The starting design was a 121-residue nanobody directed at a YokE-like PH domain-containing protein from Clostridia.

Target sequence: MDFAMSVLKEDENILASLKCNLKSFIDFTIVDENGVLLVTDTRVLFCKYIGRNLSVVHNFDYKLITSFNLKEDDDKNKYIIFKYNGDRVKITNIQSGDILKVCEVISNKQRVL

Starting nanobody: QVQLVESGGGLVQAGGSLRLSCAASGYLFNIFAFGWFRQAPGKEREGVAAMSSSGGSTLYADSVKGRFTISRDKGKNTVYLQMDSLKPEDTATYYCAAFDDSDSSKDFVHWGQGTQVTVSS

Predicted structure:
Amino acid sequence: MDFAMSVLKEDENILASLKCNLKSFIDFTIVDENGVLLVTDTRVLFCKYIGRNLSVVHNFDYKLITSFNLKEDDDKNKYIIFKYNGDRVKITNIQSGDILKVCEVISNKQRVL
Amino acid sequence: QVQLVESGGGLVQAGGSLRLSCAASGYLFNIFAFGWFRQAPGKEREGVAAMSSSGGSTLYADSVKGRFTISRDKGKNTVYLQMDSLKPEDTATYYCAAFDDSDSSKDFVHWGQGTQVTVSS
Repeated sequence: MDFAMSVLKEDENILASLKCNLKSFIDFTIVDENGVLLVTDTRVLFCKYIGRNLSVVHNFDYKLITSFNLKEDDDKNKYIIFKYNGDRVKITNIQSGDILKVCEVISNKQRVL
Repeated sequence: QVQLVESGGGLVQAGGSLRLSCAASGYLFNIFAFGWFRQAPGKEREGVAAMSSSGGSTLYADSVKGRFTISRDKGKNTVYLQMDSLKPEDTATYYCAAFDDSDSSKDFVHWGQGTQVTVSS
């Protein structure tokens, strides 16, 4: 995650990450954006690779995340689903990273808020 | 299964207004966005307006910005397209769409049957 520091605020620390897709609606089409979900001590980010660098695509405030769930589809592939400010967000194609740590951090942040 | 039923189309004079309605029914849990599309004879179907299922985010085609407004009544699962300052080039069949994020191999976009809008000069 060497290049991940370019998207973080000063003194912000990554607690967990996933290489994954996020389903987005761009220009009237459904797009599976490949990137990295970064779970930090202050927020959740979804970032996309541009060459060797990351660019922030979505910034999720912990207090607006609700209904967070880890689920399995019929092929036993794990996915994450939650609501952000009332809208459904789906994280799929989890290729690497500590899924359980991601869930743990988000759950803990929800309890203290 | 998601079902979408459009209504409110018709004939209107240029400069006039119409409101289209789309009644959504069935299992809507996995619908993350709703949209309106249109297709004129001899042209490809194009996006007109869309909104996230909560209504917090909207998207409009450049050709309709400032004239059309997408909205919804979450209690009735109805999506609206308010069309003001209509032009003859808005003449088309208008389709409601629901964007489904369940298993992508089957029903990721649900379409209505369409409603005709004709704008005369």

Structures and outcomes were computed rather than measured, so any verdict on binding is a prediction from a modelled interface. Numbering is sequential along each chain, not by an antibody scheme.

The nanobody covered a hydrophobic patch formed by target strand residues F25 and I30 and loop residue F28, using F32 (CDR1), F37 (framework), A50 and L59 (CDR2) and F99 (CDR3). Nearby, its S52 and S54 hydrogen-bonded to target D87, and its N30 to target R88. Binder D101 formed a salt bridge with R88 and a backbone hydrogen bond with target K90, while binder D103 lay near the like-charged target D74.

Each mutant was compared with the reference, the best design up to that point.

## Mutant 1

G55D+F108R scored below the starting design. Neither new side chain, in CDR2 or CDR3, held a steady target contact. The pose shifted, and binder S52 and S54 lost their hydrogen bonds to target D87. Binder G55 had grazed D87, so an aspartate there may have been repelled, although F108R could also have contributed.

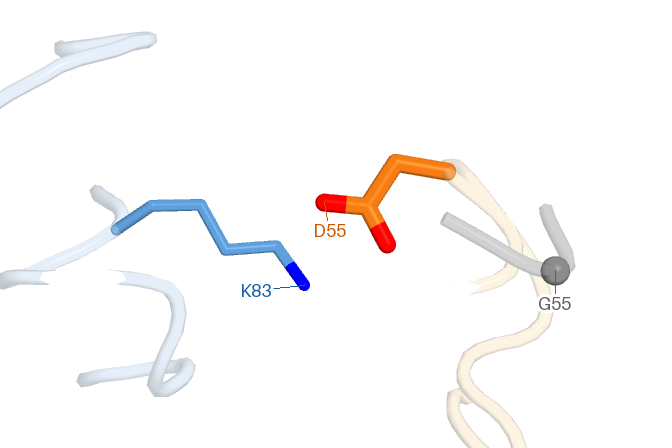
G55D near target K83, with the old binder overlaid on the new pose; close-ups show old side chains gray, new ones orange and target residues blue. The close-ups each come from a single predicted structure, whose polar contacts are dashed; the description keeps to bonds found in a majority of the models.

## Mutant 2

A50L+S53L left predicted affinity about the same. In CDR2, L50 packed against target F25 and F28 as alanine had, and L53 gained a backbone hydrogen bond to target D87. Binder A33 and A61 joined the packing, but L59 lost target F25 and D27, so contacts seem to have been redistributed without net benefit.

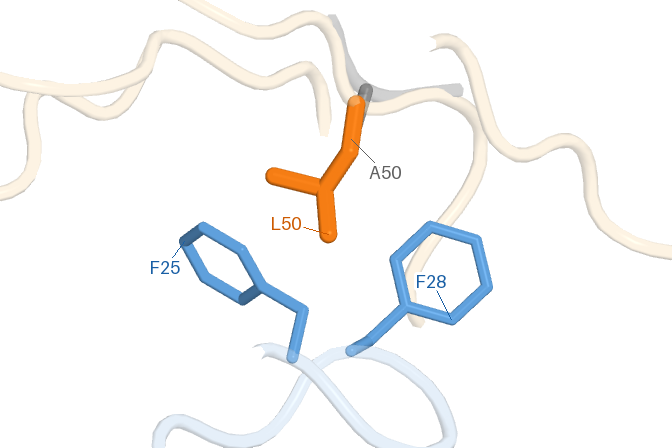
A50L with target F25 and F28.

## Mutant 3

F99L+D101A was expected to hurt. In CDR3, L99 still reached target F25 and I30, though with a smaller, nonaromatic side chain. A101 gave up the salt bridge to target R88 and the hydrogen bond to K90. New backbone hydrogen bonds from binder S53 to D87 and S102 to K90 apparently did not compensate.

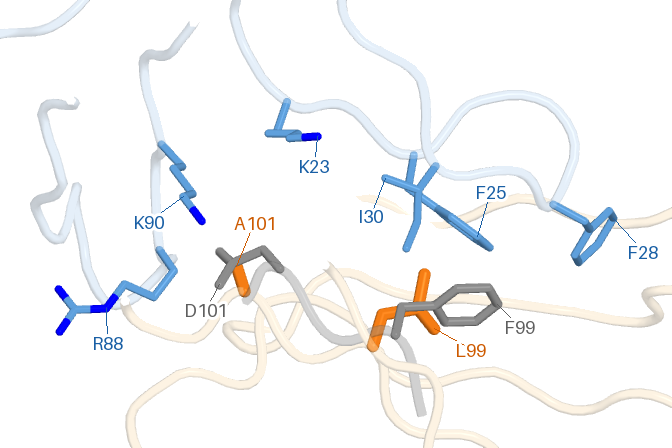
F99L+D101A with target K23, F25, F28, I30, R88 and K90.

## Mutant 4

For D101K+F108L, predicted affinity was far lower, and no reliable pose emerged. Binder D101 had paired with target R88 beside K90, so lysine would bring positive charge into an already positive site. That is the likelier cause, since binder F108 had no steady target contact, but the substitutions were not separated.

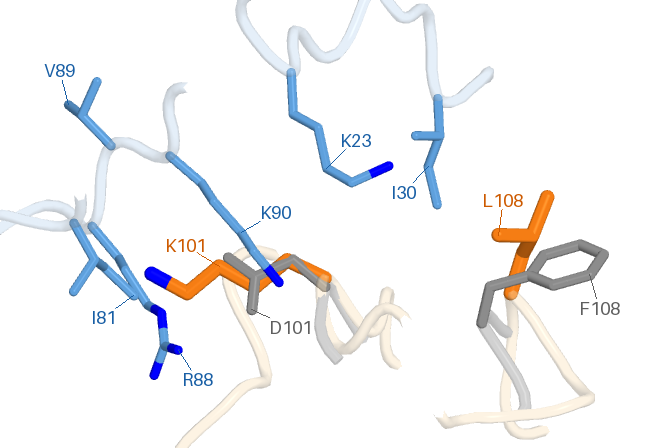
D101K+F108L, overlaid on the earlier pose, with target K23, I30, I81, R88, V89 and K90.

## Mutant 5

F99M+D101E scored far below the reference. The model could not place it with confidence, leaving no new contacts to read. Both substitutions look conservative, yet methionine removed the ring that lay against target F25 and I30, and glutamate lengthened the side chain paired with target R88. Shape may matter here beyond hydrophobicity and charge.

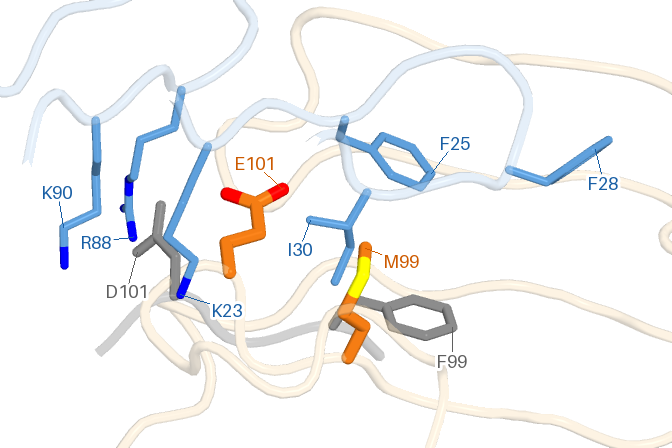
F99M+D101E with target K23, F25, F28, I30, R88 and K90.

## Mutant 6

N30Q+D101W scored level with the reference. In CDR1, Q30 lost the hydrogen bond to target R88. W101 traded its salt bridge for packing against target K23, R88, V89 and K90, plausibly because long basic side chains offer an indole plenty of aliphatic surface. Binder D103 also gained a salt bridge to target K71, and S105 a hydrogen bond to target D74. The charge at 101 was thus replaceable in this combination.

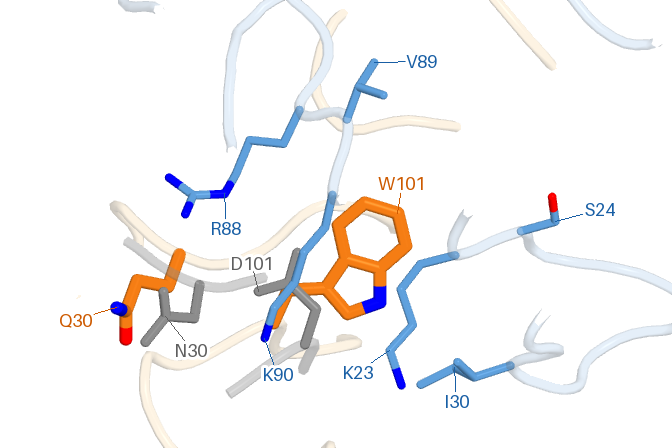
N30Q+D101W with target K23, S24, I30, R88, V89 and K90.

## Mutant 7

A33V+S57R was predicted to stabilize the complex and became the reference. In CDR1, A33 had only brushed target F25, whereas valine packed against it; binder F32 meanwhile lost that contact. Binder F29 and D107 gained packing on target K83 and K23, respectively. R57, in CDR2, had no steady partner, so better filling beside F25 is the more visible explanation, though valine was not tested alone.

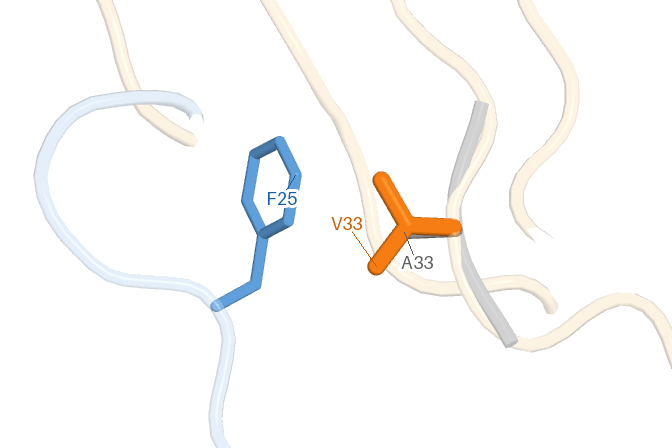
A33V with target F25.

## Mutant 8

With S54Y+S105H, the modelled interface neither improved nor deteriorated. Y54 packed on target G86 and D87 and kept the backbone hydrogen bond to D87, but lost serine's additional one. H105, in CDR3, hydrogen-bonded to target D73, where serine had made only glancing contact. These and new contacts elsewhere, including binder G56 with D87, brought no net gain.

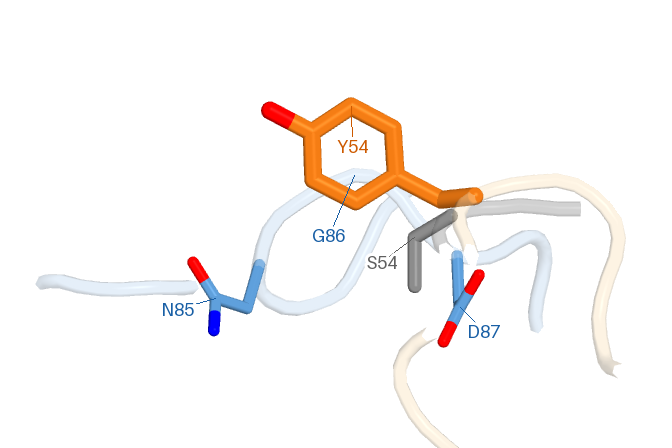
S54Y with target N85, G86 and D87.

## Mutant 9

A50I+G55K was predicted to destabilize the complex severely, and its pose was unresolved. Binder A50 had sat against target F25 and F28, where leucine was tolerated, so bulk alone is a poor explanation. Isoleucine's branching near the backbone may have fitted badly, or CDR2 may have needed the flexibility of G55, which itself had no steady target contact.

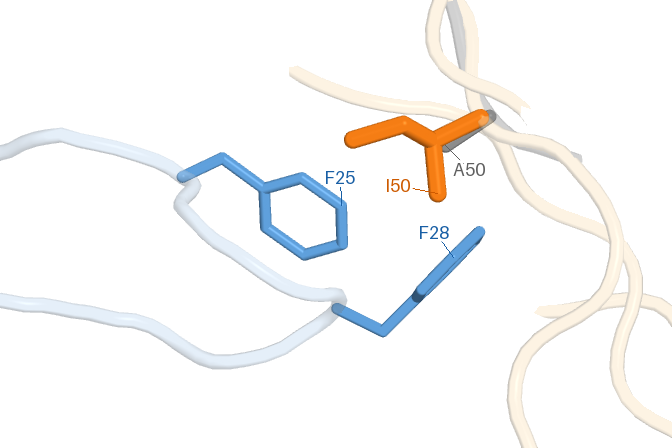
A50I, overlaid on the earlier pose, with target F25 and F28.

## Mutant 10

Predicted affinity was lower for A50G+S52N. Without its methyl group, binder position 50 lost target F25 and scarcely reached F28. N52 preserved the hydrogen bond to target D87 and added packing there, which points to the thinner hydrophobic contact as the more probable cost.

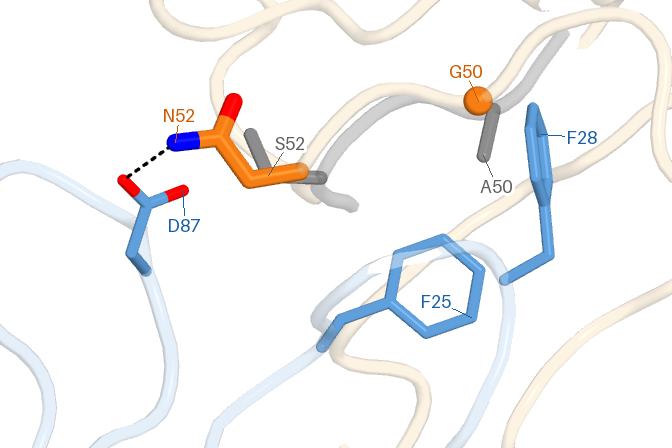
A50G+S52N with target F25, F28 and D87.

## Mutant 11

The modelled interface deteriorated sharply with G55D+F99W. W99 still packed on target F25 and I30, while D55 only skimmed target H58 and D87. Binder S52 lost its hydrogen bond to D87, and N30 and S54 lost packing on target R88 and G86. The S52 bond had now vanished in both G55D mutants, implicating the aspartate, though the larger ring may have added strain.

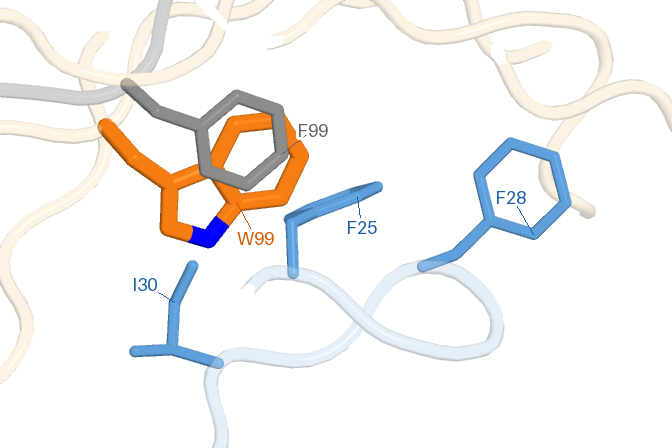
F99W with target F25, F28 and I30.

## Mutant 12

S53H+D103Q made little difference to predicted affinity. H53 gained a backbone hydrogen bond to target D87, as leucine had. In the reference, binder D103 formed a salt bridge with target K71 and a hydrogen bond with Y79; glutamine made neither. Some packing on target K83 and R88 also disappeared, and the contacts do not readily explain why so little changed.

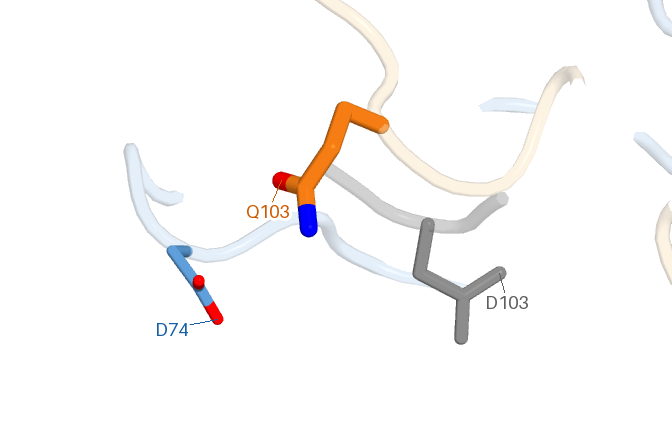
D103Q with target D74, the old binder overlaid on the new pose.

## Mutant 13

D103F+D107N was expected neither to help nor to hurt. F103 lost the links to target K71 and Y79 and only grazed K90. Further along CDR3, N107 replaced a salt bridge to target K23 with a hydrogen bond and stayed against target I30. Removing both charges without a clear penalty suggested that these salt bridges contributed little.

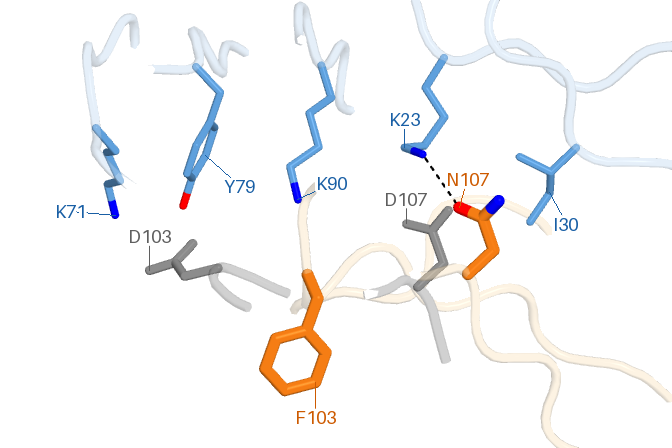
D103F+D107N with target K23, I30, K71, Y79 and K90.

## Mutant 14

N30S+S54G scored above the reference and replaced it, carrying A33V+S57R forward. S30 lost the hydrogen bond and packing on target R88, and G54 kept only its backbone hydrogen bond to target D87. However, binder G55 gained a backbone bond to D87, R57 hydrogen-bonded to target H58, and F32 packed on target K23, while F29 left target K83. The smaller residues may have let the loops settle better, but neither can be credited alone.

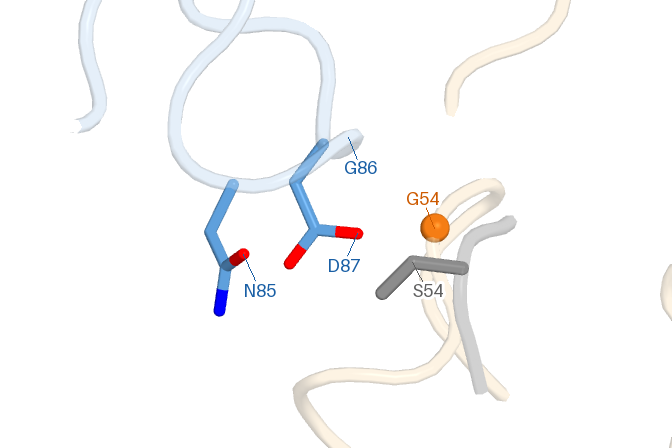
S54G with target N85, G86 and D87.

## Mutant 15

G56E+F99Q was expected to hurt badly and yielded no dependable pose. Glutamine put a polar amide where phenylalanine had met target F25 and I30. Glutamate added negative charge at a CDR2 position bordering target D87. Either mismatch could account for the result.

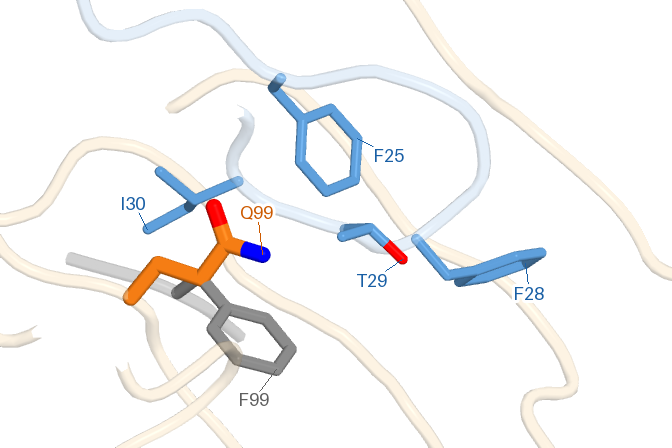
F99Q with target F25, F28, T29 and I30.

## Mutant 16

Predicted affinity held roughly steady with F29T+S105P. In CDR1, T29 kept phenylalanine's backbone hydrogen bond to target R88, which needs no particular side chain. P105 lost serine's hydrogen bonds to target D74 and D75, and binder R57 went from hydrogen bonding to packing with target H58. Contacts with the acidic loop appeared dispensable.

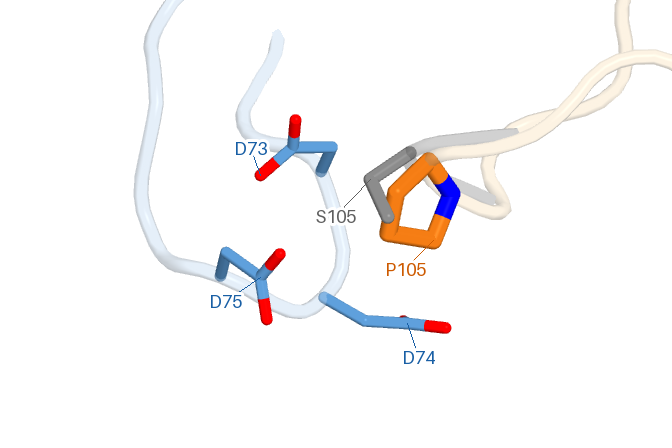
S105P with target D73, D74 and D75.

## Mutant 17

F29M+D103E scored alongside the reference. M29 again preserved the backbone bond to target R88. Despite keeping the charge, E103 lost aspartate's interactions with target K71, D74 and Y79. Quite different residues had now been tolerated at 103, suggesting that it added little to predicted binding.

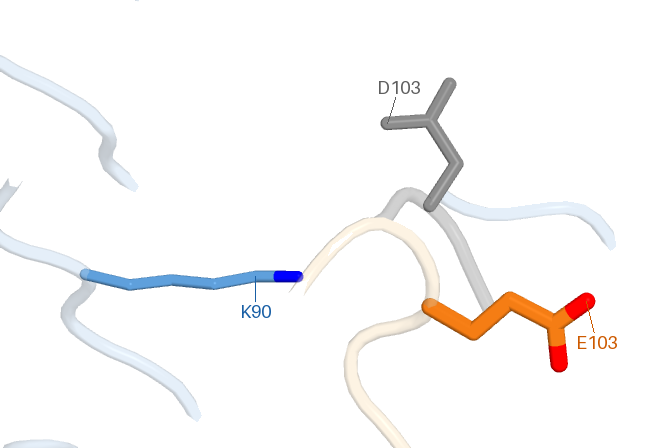
D103E with target K90, the old binder overlaid on the new pose.

## Mutant 18

F32W+R57D gave a much lower predicted affinity. W32 kept phenylalanine's packing on target K23, I30 and R88 and added S24 and F25. D57 lost the hydrogen bond to target H58 and sat near the like-charged D87, while binder G54 lost its backbone bond to D87. Repulsion is a plausible cause, although crowding by tryptophan cannot be excluded.

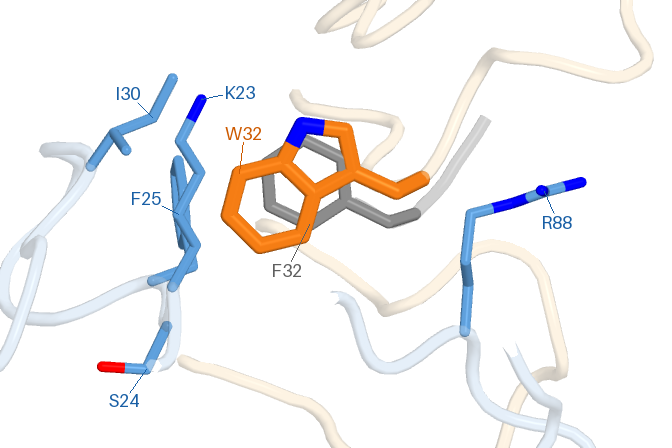
F32W with target K23, S24, F25, I30 and R88.

## The design and its target

The best design overall was mutant 14, carrying N30S+A33V+S54G+S57R. It scored far above the start, with a moderately confident predicted interface.

Final nanobody: QVQLVESGGGLVQAGGSLRLSCAASGYLFSIFVFGWFRQAPGKEREGVAAMSSGGGRTLYADSVKGRFTISRDKGKNTVYLQMDSLKPEDTATYYCAAFDDSDSSKDFVHWGQGTQVTVSS

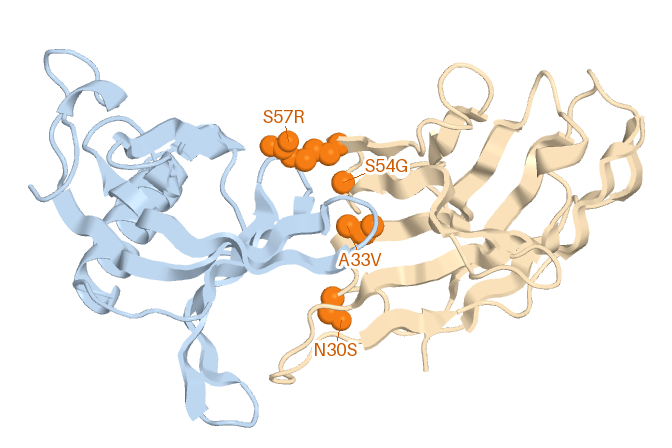
The final complex, target pale blue and binder pale orange, with side chains that differ from the start as orange spheres.

The predictions favor close hydrophobic coverage of target F25, F28 and I30, supplied by binder F32, V33, F37, A50, L59 and F99. Phenylalanine was the preferred residue at 99, where every mutant carrying a replacement scored lower. Position 50 accepted alanine or leucine, whereas glycine and isoleucine appeared only in poorer designs. Because substitutions came in pairs, these preferences remain inferences.

At target D87, the predictions favor a hydrogen-bonding side chain at binder 52, backbone contacts from glycines 54 and 55, and arginine at 57 reaching target H58. Acidic residues at 55 to 57 are best avoided, as is lysine at 55. The basic patch of target K23, R88 and K90 suited aspartate at binder 101 and tolerated tryptophan, but mutants with alanine, lysine or glutamate there fared worse.

Binder positions 29, 53, 103 and 105 accepted varied side chains, and 107 accepted asparagine. The predictions favor securing the hydrophobic patch and the CDR2 contacts with D87 over adding salt bridges around them.